The target is adenylate kinase isoenzyme 6 homolog, from Perkinsus.

Target sequence: MPYSVLVAGTPGVGKTTFSKELAAAMGSCRVIELGKTIAAEHLYSEWDDDHNCSIFDEDAVEEHLESLGVFGKENVVVDFHSPDFLPSEWFDLVVVLRCSTEALWSRLEQRHYTEAKIKENVECEIFQTILDDCREHFGEDKVLELQSVSIENIATNVQSVLAKITSTATKAH

Starting minibinder: RSELREDIREFFRSLPPEELRKFYKFLEENGLTSNLRDRSVSELFEFLRYNGPSLDEDLYSVFVRAFQRFRARRRR

Here is the predicted structure of the unmutated complex.
């Protein structure tokens, strides 16, 4: 049975790397880096110079993803930092990656974020904003909170998701 | 509860980046991040004063100085 995973988390927690490793372990899996898709398909209405990011068009993003015809048809991993506008029924599991504020701060510095942008994203992380939003929108039963502080976490986290996939198939019977 | 969270957010945003970074690390190392969501700045200070022994005296003093500056600004 096709399985759909949404990977969320504050920018800098390692969503892209995890998503690629998970997809490889799931086999025959499509990876959709939604931030890149939004930029490439121009699924935004304006650019926010103060935060150096786009203000994406939620309806356009949803329409684009639906047009791909992947949900329920093939294994798919979608990663995005703020996915709580996407239909809950598209995803069997929502993974929210967490990391320490020190690791996040360091990674965002390496990406050359301004101090204001770093403070904003690290605040988002310490207050668990994305985790809370995902739990509210997708339901606590679909959300798996995982720590992503080190490279060793990647393998452990992939195994945790694979165990969830196995458990879901067992409960369906 | 949003009023309490907003008060703490104002406190954090008032900190210089280097102090904020140290304070976040201190909270995480002592398992105090869950308390942030449920407490005001004053409640956090009281909690740390009575229940957070000085595992790192220098970082605790950063918090105390920042808290006193925050209170002084709020009295104007």
């Amino acid at each position: 049975m096709p399985y759909s995973v949404l990977v969320a988390g504050t920018p800098g927690v390692g969503k892209t790397t995890f998503s690629k490793e998970l997809a490889a372990a799931m086999g025959s899996c499509r990876v959709i880096e939604l931030g890149k898709t939004i930029a490439a398909e121009h699924l935004y209405s304006e650019w926010d110079d103060d935060h150096n990011c786009s203000i994406f068009d939620e309806d356009a993003v949803e329409e684009h993803l639906e047009s791909l015809g992947v949900f329920g048809k093939e294994n798919v991993v979608v990663d995005f930092h703020s996915p709580d506008f996407l239909p809950s029924e598209w995803f069997d599991l929502v993974v929210v990656l967490r990391c320490s504020t020190e690791a996040l701060w360091s990674r965002l510095e390496q990406r050359h974020y301004t101090e204001a942008k770093i403070k904003e994203n690290v605040e988002c992380e310490i207050f668990q904003t994305i985790l809370d939003d995902c739990r509210e929108h997708f339901g606590e039963d679909k959300v798996l909170e995982l720590q992503s502080v080190s490279i060793e976490n990647i393998a452990t986290n992939v195994q945790s998701v694979l165990a969830k996939i196995t458990s879901t198939a067992t409960k369906a019977h | 509860r949003s009023e309490l969270r907003e008060d703490i957010r104002e406190f954090f945003r008032s900190l210089p980046p280097e102090e904020l970074r140290k304070f976040y690390k201190f909270l995480e190392e002592n398992g105090l991040t869950s308390n942030l969501r449920d407490r005001s700045v004053s409640e956090l200070f009281e909690f740390l004063r009575y229940n957070g022994p000085s595992l790192d005296e220098d970082l605790y003093s950063v918090f105390v100085r920042a808290f006193q500056r925050f209170r002084a600004r709020r009295r104007r």

All structures and changes in binding described here were predicted, not measured.

## Mutant 1: Leu15 and Tyr24

With isoleucine in place of Leu15 and glycine in place of Tyr24, binding was expected to be far weaker than for the parent sequence, the starting minibinder. Tyr24 had nestled against the target's Thr101, Trp105, Val122 and Ile126. No reliable complex emerged, but glycine probably emptied that hydrophobic site and loosened the binder's second helix.

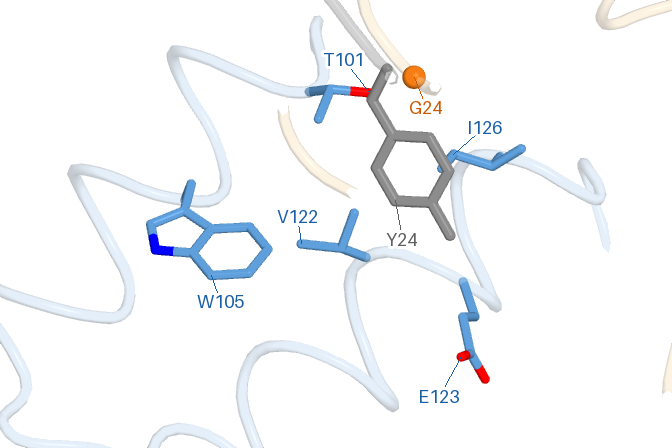
Glycine in place of Tyr24 near target Trp105 and Ile126 (old side chain gray, new orange, target residues blue). Throughout, dashed lines are the polar contacts of just the one model drawn; the text goes by what most predictions agree on, which may be fewer bonds.

## Mutant 2: Tyr24 and Glu28

The computed call for glutamine in place of Tyr24 and methionine in place of Glu28 was a large loss. Glu28 had hydrogen-bonded to the backbone and side chain of the target's Thr101. The binder's placement became uncertain, plausibly because both that carboxylate and the aromatic ring were gone.

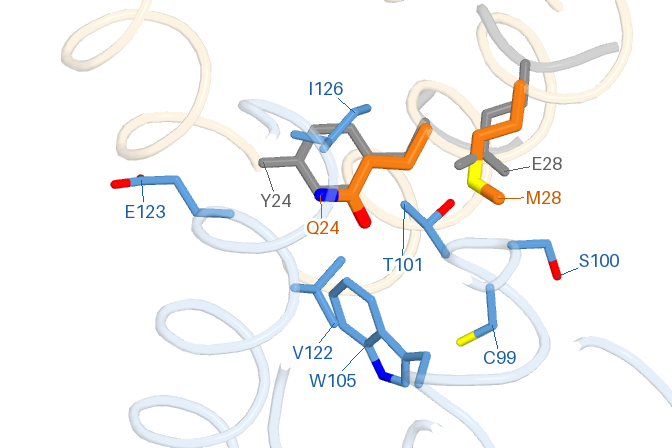
Glutamine and methionine at binder positions 24 and 28, overlaid on the parent pose near target Thr101.

## Mutant 3: Ile8, Pro17, Glu28 and Arg37

Modelling glycine in place of Ile8, alanine in place of Pro17, lysine in place of Glu28 and glutamine in place of Arg37 suggested much poorer binding. The new contacts were unresolved, but lysine cannot accept hydrogen bonds from the target's Thr101, nor can glutamine keep arginine's salt bridge to the target's Asp132.

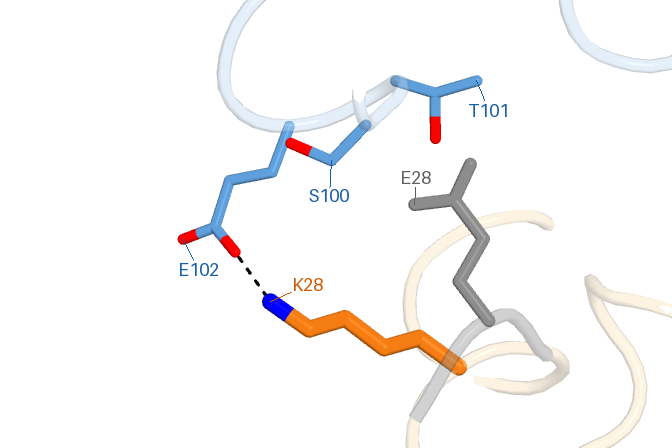
Lysine in place of Glu28 near target Ser100, Thr101 and Glu102.

## Mutant 4: Phe12, Pro17, Leu36 and Arg37

Leucine in place of Phe12, arginine in place of Pro17, glutamate in place of Leu36 and tyrosine in place of Arg37 were expected to weaken binding sharply. The binder found no convincing position. Putting a charge where Leu36 had met the target's Ile126 may have hurt, as may forfeiting the salt bridge to its Asp132.

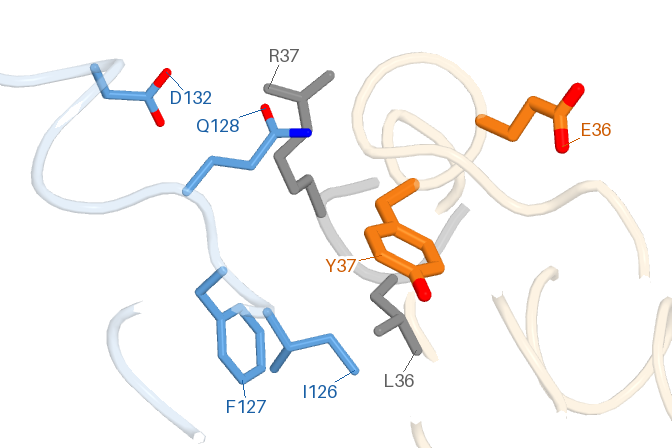
Glutamate and tyrosine at binder positions 36 and 37, overlaid on the parent pose near target Ile126 and Asp132.

## Mutant 5: Arg5, Tyr24, Glu28 and Leu36

The prediction for lysine in place of Arg5, arginine in place of Tyr24, aspartate in place of Glu28 and glutamine in place of Leu36 was a heavy loss. Two hydrophobic partners of the target's Ile126 became charged or polar, perhaps explaining why no clear interface formed.

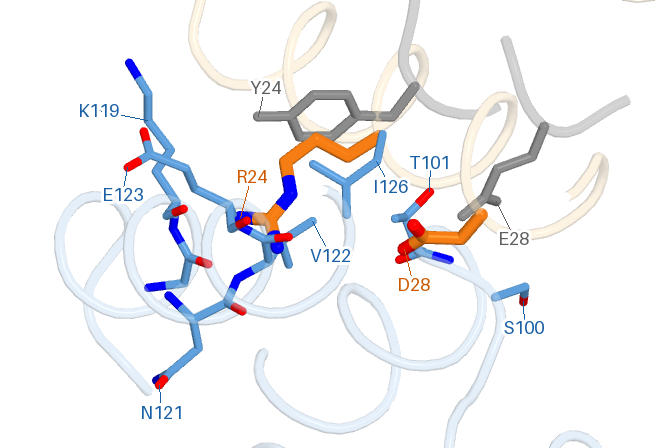
Arginine and aspartate at binder positions 24 and 28, overlaid on the parent pose near target Thr101 and Val122.

## Mutant 6: Arg21 and Leu36

Modelling serine in place of Arg21 and aspartate in place of Leu36 pointed to far poorer binding. Arg21 had lain against the target's Trp105 and paired with its Glu102 and Glu109. The new geometry was uncertain, but serine lacks that reach and charge, and aspartate is a poor substitute for leucine's hydrophobic surface.

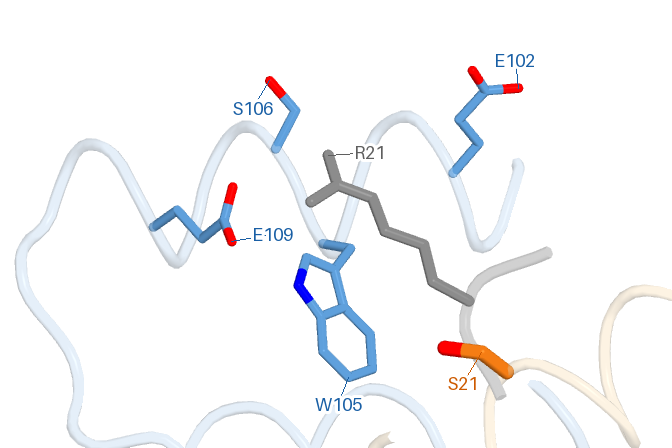
Serine in place of Arg21 near target Glu102, Trp105 and Glu109.

## Mutant 7: Leu20, Lys25, Glu28 and Leu36

With methionine in place of Leu20, arginine in place of Lys25, aspartate in place of Glu28 and glutamate in place of Leu36, expected binding was much weaker. No dependable structure showed why. Aspartate may have fallen short of the target's Thr101, while glutamate again replaced a hydrophobic contact with charge.

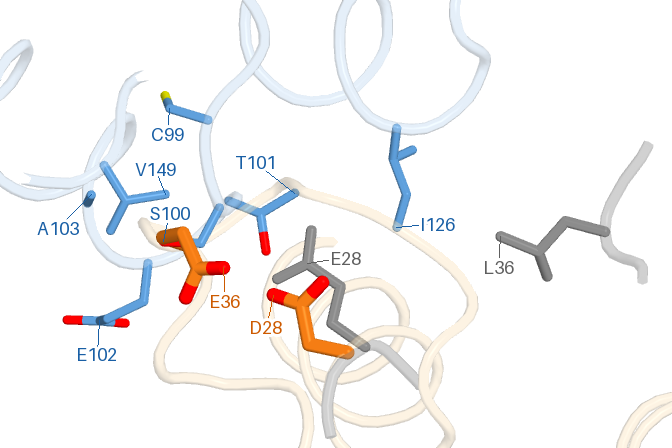
Aspartate and glutamate at binder positions 28 and 36, overlaid on the parent pose near target Thr101 and Ile126.

## Mutant 8: Phe12, Arg13, Leu20 and Thr33

The computed call for leucine in place of Phe12, glutamate in place of Arg13, phenylalanine in place of Leu20 and leucine in place of Thr33 was a large loss. Phe20 touched more of the target than leucine had. However, the target's Glu123 lost its salt bridges to binder Arg9 and Arg13 and now faced a like charge, which may have outweighed the extra packing.

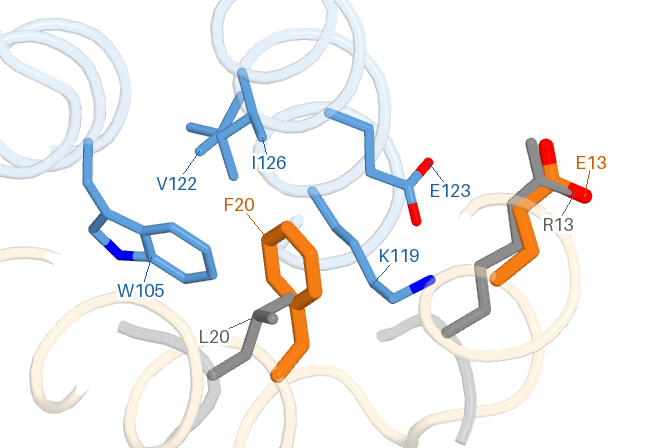
Glutamate and phenylalanine at binder positions 13 and 20 near target Trp105 and Glu123.

## Mutant 9: Arg5, Arg9, Leu36 and Arg37

Modelling glutamine in place of both Arg5 and Arg9, glycine in place of Leu36 and lysine in place of Arg37 suggested much poorer binding. The binder could not be placed reliably. Likely costs included Arg9's salt bridge to target Glu123 and Leu36's contact with target Ile126.

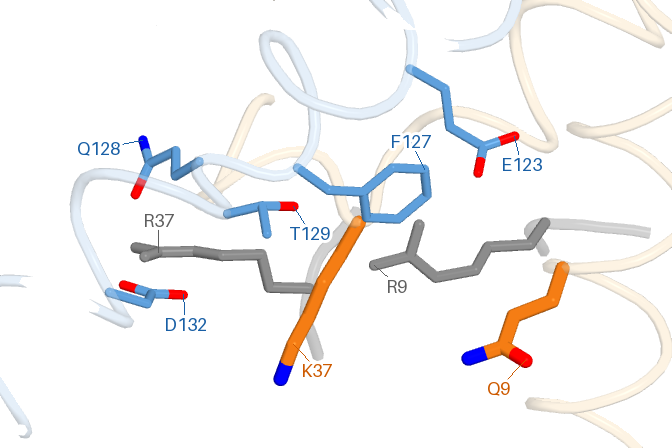
Glutamine and lysine at binder positions 9 and 37, overlaid on the parent pose near target Glu123 and Asp132.

## Mutant 10: Arg13, Tyr24, Leu36 and Arg37

With histidine in place of Arg13, phenylalanine in place of Tyr24, valine in place of Leu36 and lysine in place of Arg37, binding was expected to be stronger. This became the parent sequence.

Phe24 left the target's Trp105 but reached its Glu123 and Phe127. Val36 switched from target Ile126 to Phe127, and Lys37 kept the salt bridge to target Asp132 while touching Phe127 and hydrogen-bonding to its backbone. His13 gave up the salt bridge to target Glu123, but binder Arg1 gained bridges to target Asp133 and Glu136. Repacking around Phe127 plausibly helped, though no single edit could take the credit.

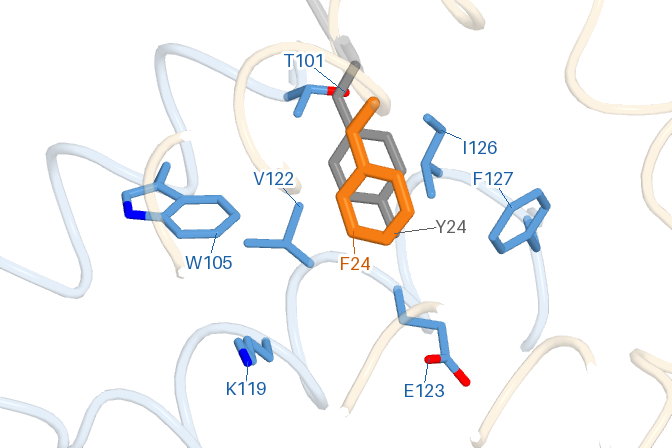
Phenylalanine in place of Tyr24 near target Val122, Ile126 and Phe127.

## Mutant 11: Leu20 and Lys25

The prediction for alanine in place of Leu20 and arginine in place of Lys25 was a loss. Arg25 gained a salt bridge to target Glu102, but the small Ala20 no longer reached target Trp105, and binder Arg1 lost its bridges. The new charge pair apparently could not compensate.

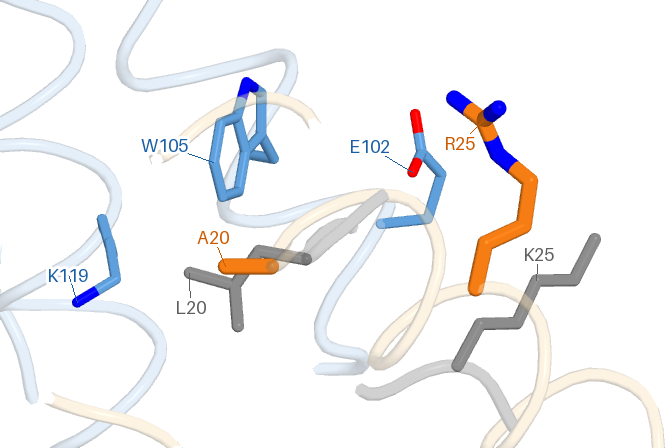
Alanine and arginine at binder positions 20 and 25 near target Glu102 and Trp105.

## Mutant 12: Pro17 and Gln68

Modelling alanine in place of Pro17 and aspartate in place of Gln68 suggested better binding, and both edits joined the parent sequence. Proline had touched the target's Glu115 and Lys119, whereas alanine touched Glu115 and Trp105. Its methyl group may have suited the tryptophan ring, although Asp68, with no lasting target contact, could have helped indirectly.

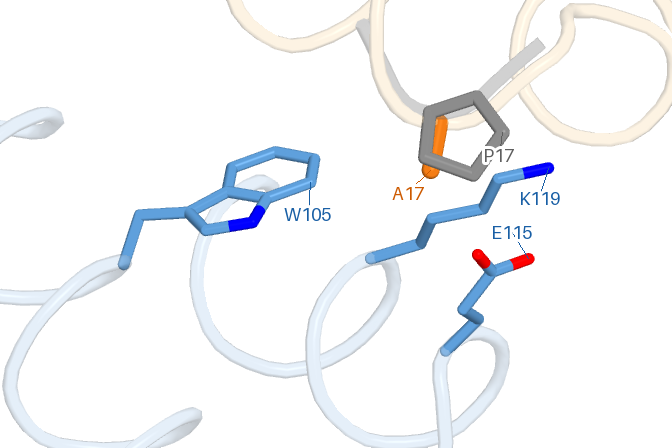
Alanine in place of Pro17 near target Trp105, Glu115 and Lys119.

## Mutant 13: Ser34 and Glu43

With aspartate in place of both Ser34 and Glu43, expected binding was on par with the parent sequence, which was retained. Asp34 only grazed the target's Gln128, and position 43 stayed off the interface. Binder Ala17 lost its contact with target Trp105, suggesting that this contact was not essential.

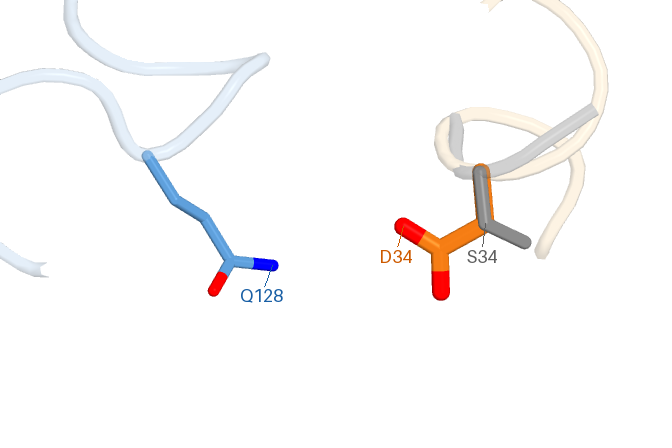
Aspartate in place of Ser34 near target Gln128.

## Mutant 14: Leu4, Leu15, Arg21 and Thr33

The computed call for valine in place of Leu4, phenylalanine in place of Leu15, proline in place of Arg21 and leucine in place of Thr33 was a steep loss. No trustworthy complex emerged. Proline removed the charge that had paired with target Glu102 and Glu109, and probably distorted the binder's second helix.

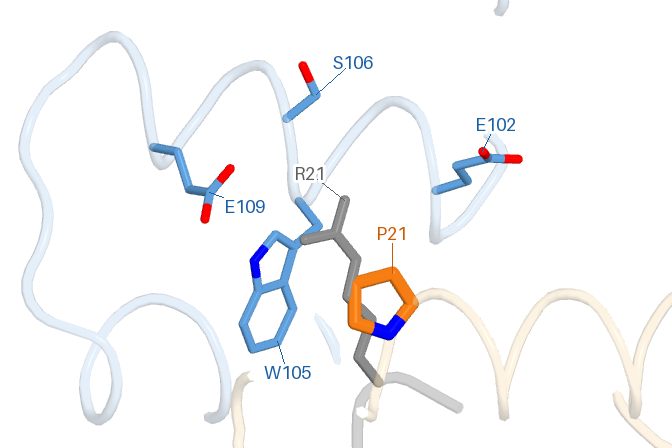
Proline in place of Arg21 near target Glu102, Trp105 and Glu109.

## Mutant 15: Arg5 and Arg74

Modelling glutamate in place of Arg5 and alanine in place of Arg74 indicated far poorer binding. Neither arginine had steadily touched the target, and Glu5 even gained contact with its Phe127, so local contacts did not explain the result. Binder Arg1 did lose its bridge to target Glu136, and a less positive binder may have suited this acidic surface less well.

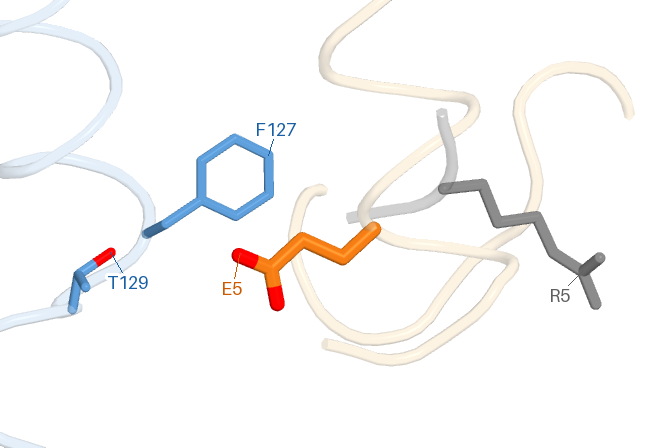
Glutamate in place of Arg5 near target Phe127 and Thr129.

## Mutant 16: Ala17, Arg21, Glu28 and Val36

Leucine in place of both Ala17 and Arg21, lysine in place of Glu28 and threonine in place of Val36 were expected to weaken binding greatly. The interface was unresolved, but the edits presumably sacrificed both Arg21's salt bridges and Glu28's hydrogen bonds.

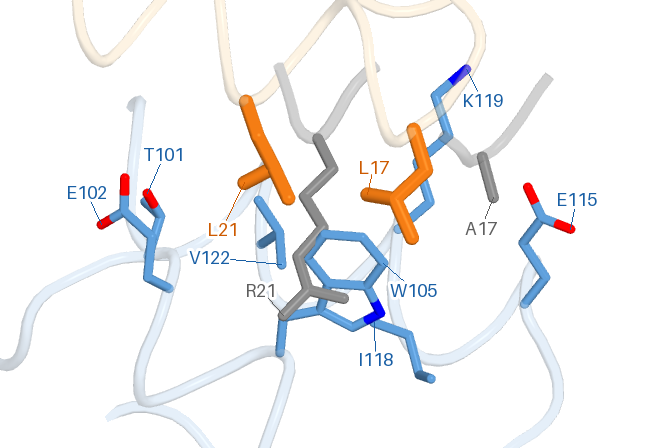
Leucines at binder positions 17 and 21 near target Glu102, Trp105 and Glu115.

## Mutant 17: Ala17 and Glu28

The prediction for valine in place of Ala17 and arginine in place of Glu28 was a large loss, with no settled binding position. Arginine cannot take over as a hydrogen-bond acceptor for target Thr101, and branched valine suits helices less than alanine does. Either could have contributed.

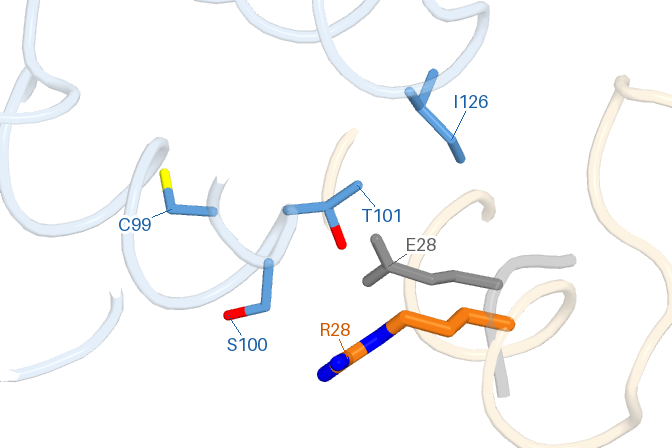
Arginine in place of Glu28, overlaid on the parent pose near target Ser100 and Thr101.

## What the predictions favor

The best design was mutant 12, predicted to bind far better than the start. It carried His13, Phe24, Val36 and Lys37 from mutant 10, plus Ala17 and Asp68.

Final sequence: RSELREDIREFFHSLPAEELRKFFKFLEENGLTSNVKDRSVSELFEFLRYNGPSLDEDLYSVFVRAFDRFRARRRR

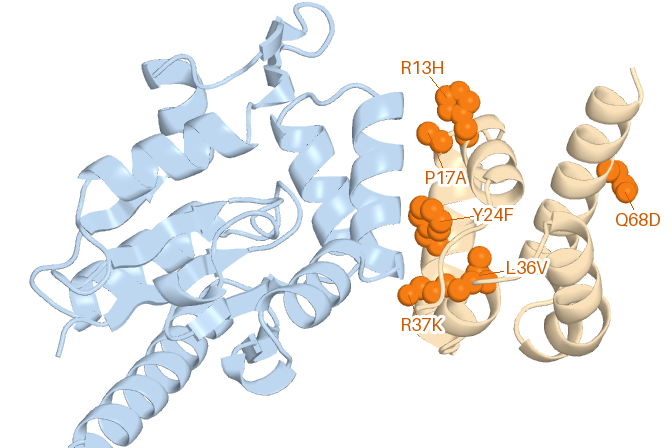
The final complex, with the target pale blue, the binder pale orange and side chains that differ from the start as orange spheres.

The predictions favor a hydrophobic center on the binder: an aromatic ring at 24 against target Val122, Ile126 and Phe127, leucine at 20 against target Trp105, and nonpolar side chains at 12 and 36 beside target Phe127. A small residue seems to suit position 17.

Around that center, they favor positive charges facing the target's acids: binder Arg21 with Glu102 and Glu109, Arg9 with Glu123, Lys37 with Asp132, and Arg1 with Asp133 and Glu136. Binder Glu28 is the exception, an acid that accepts hydrogen bonds from target Thr101.

Because edits always came in groups, these preferences remain inferences. Still, the predictions argue against removing the ring at 24, replacing Arg21 or Glu28, putting glycine or a polar residue at 36, or bringing negative charge close to the target's Glu123.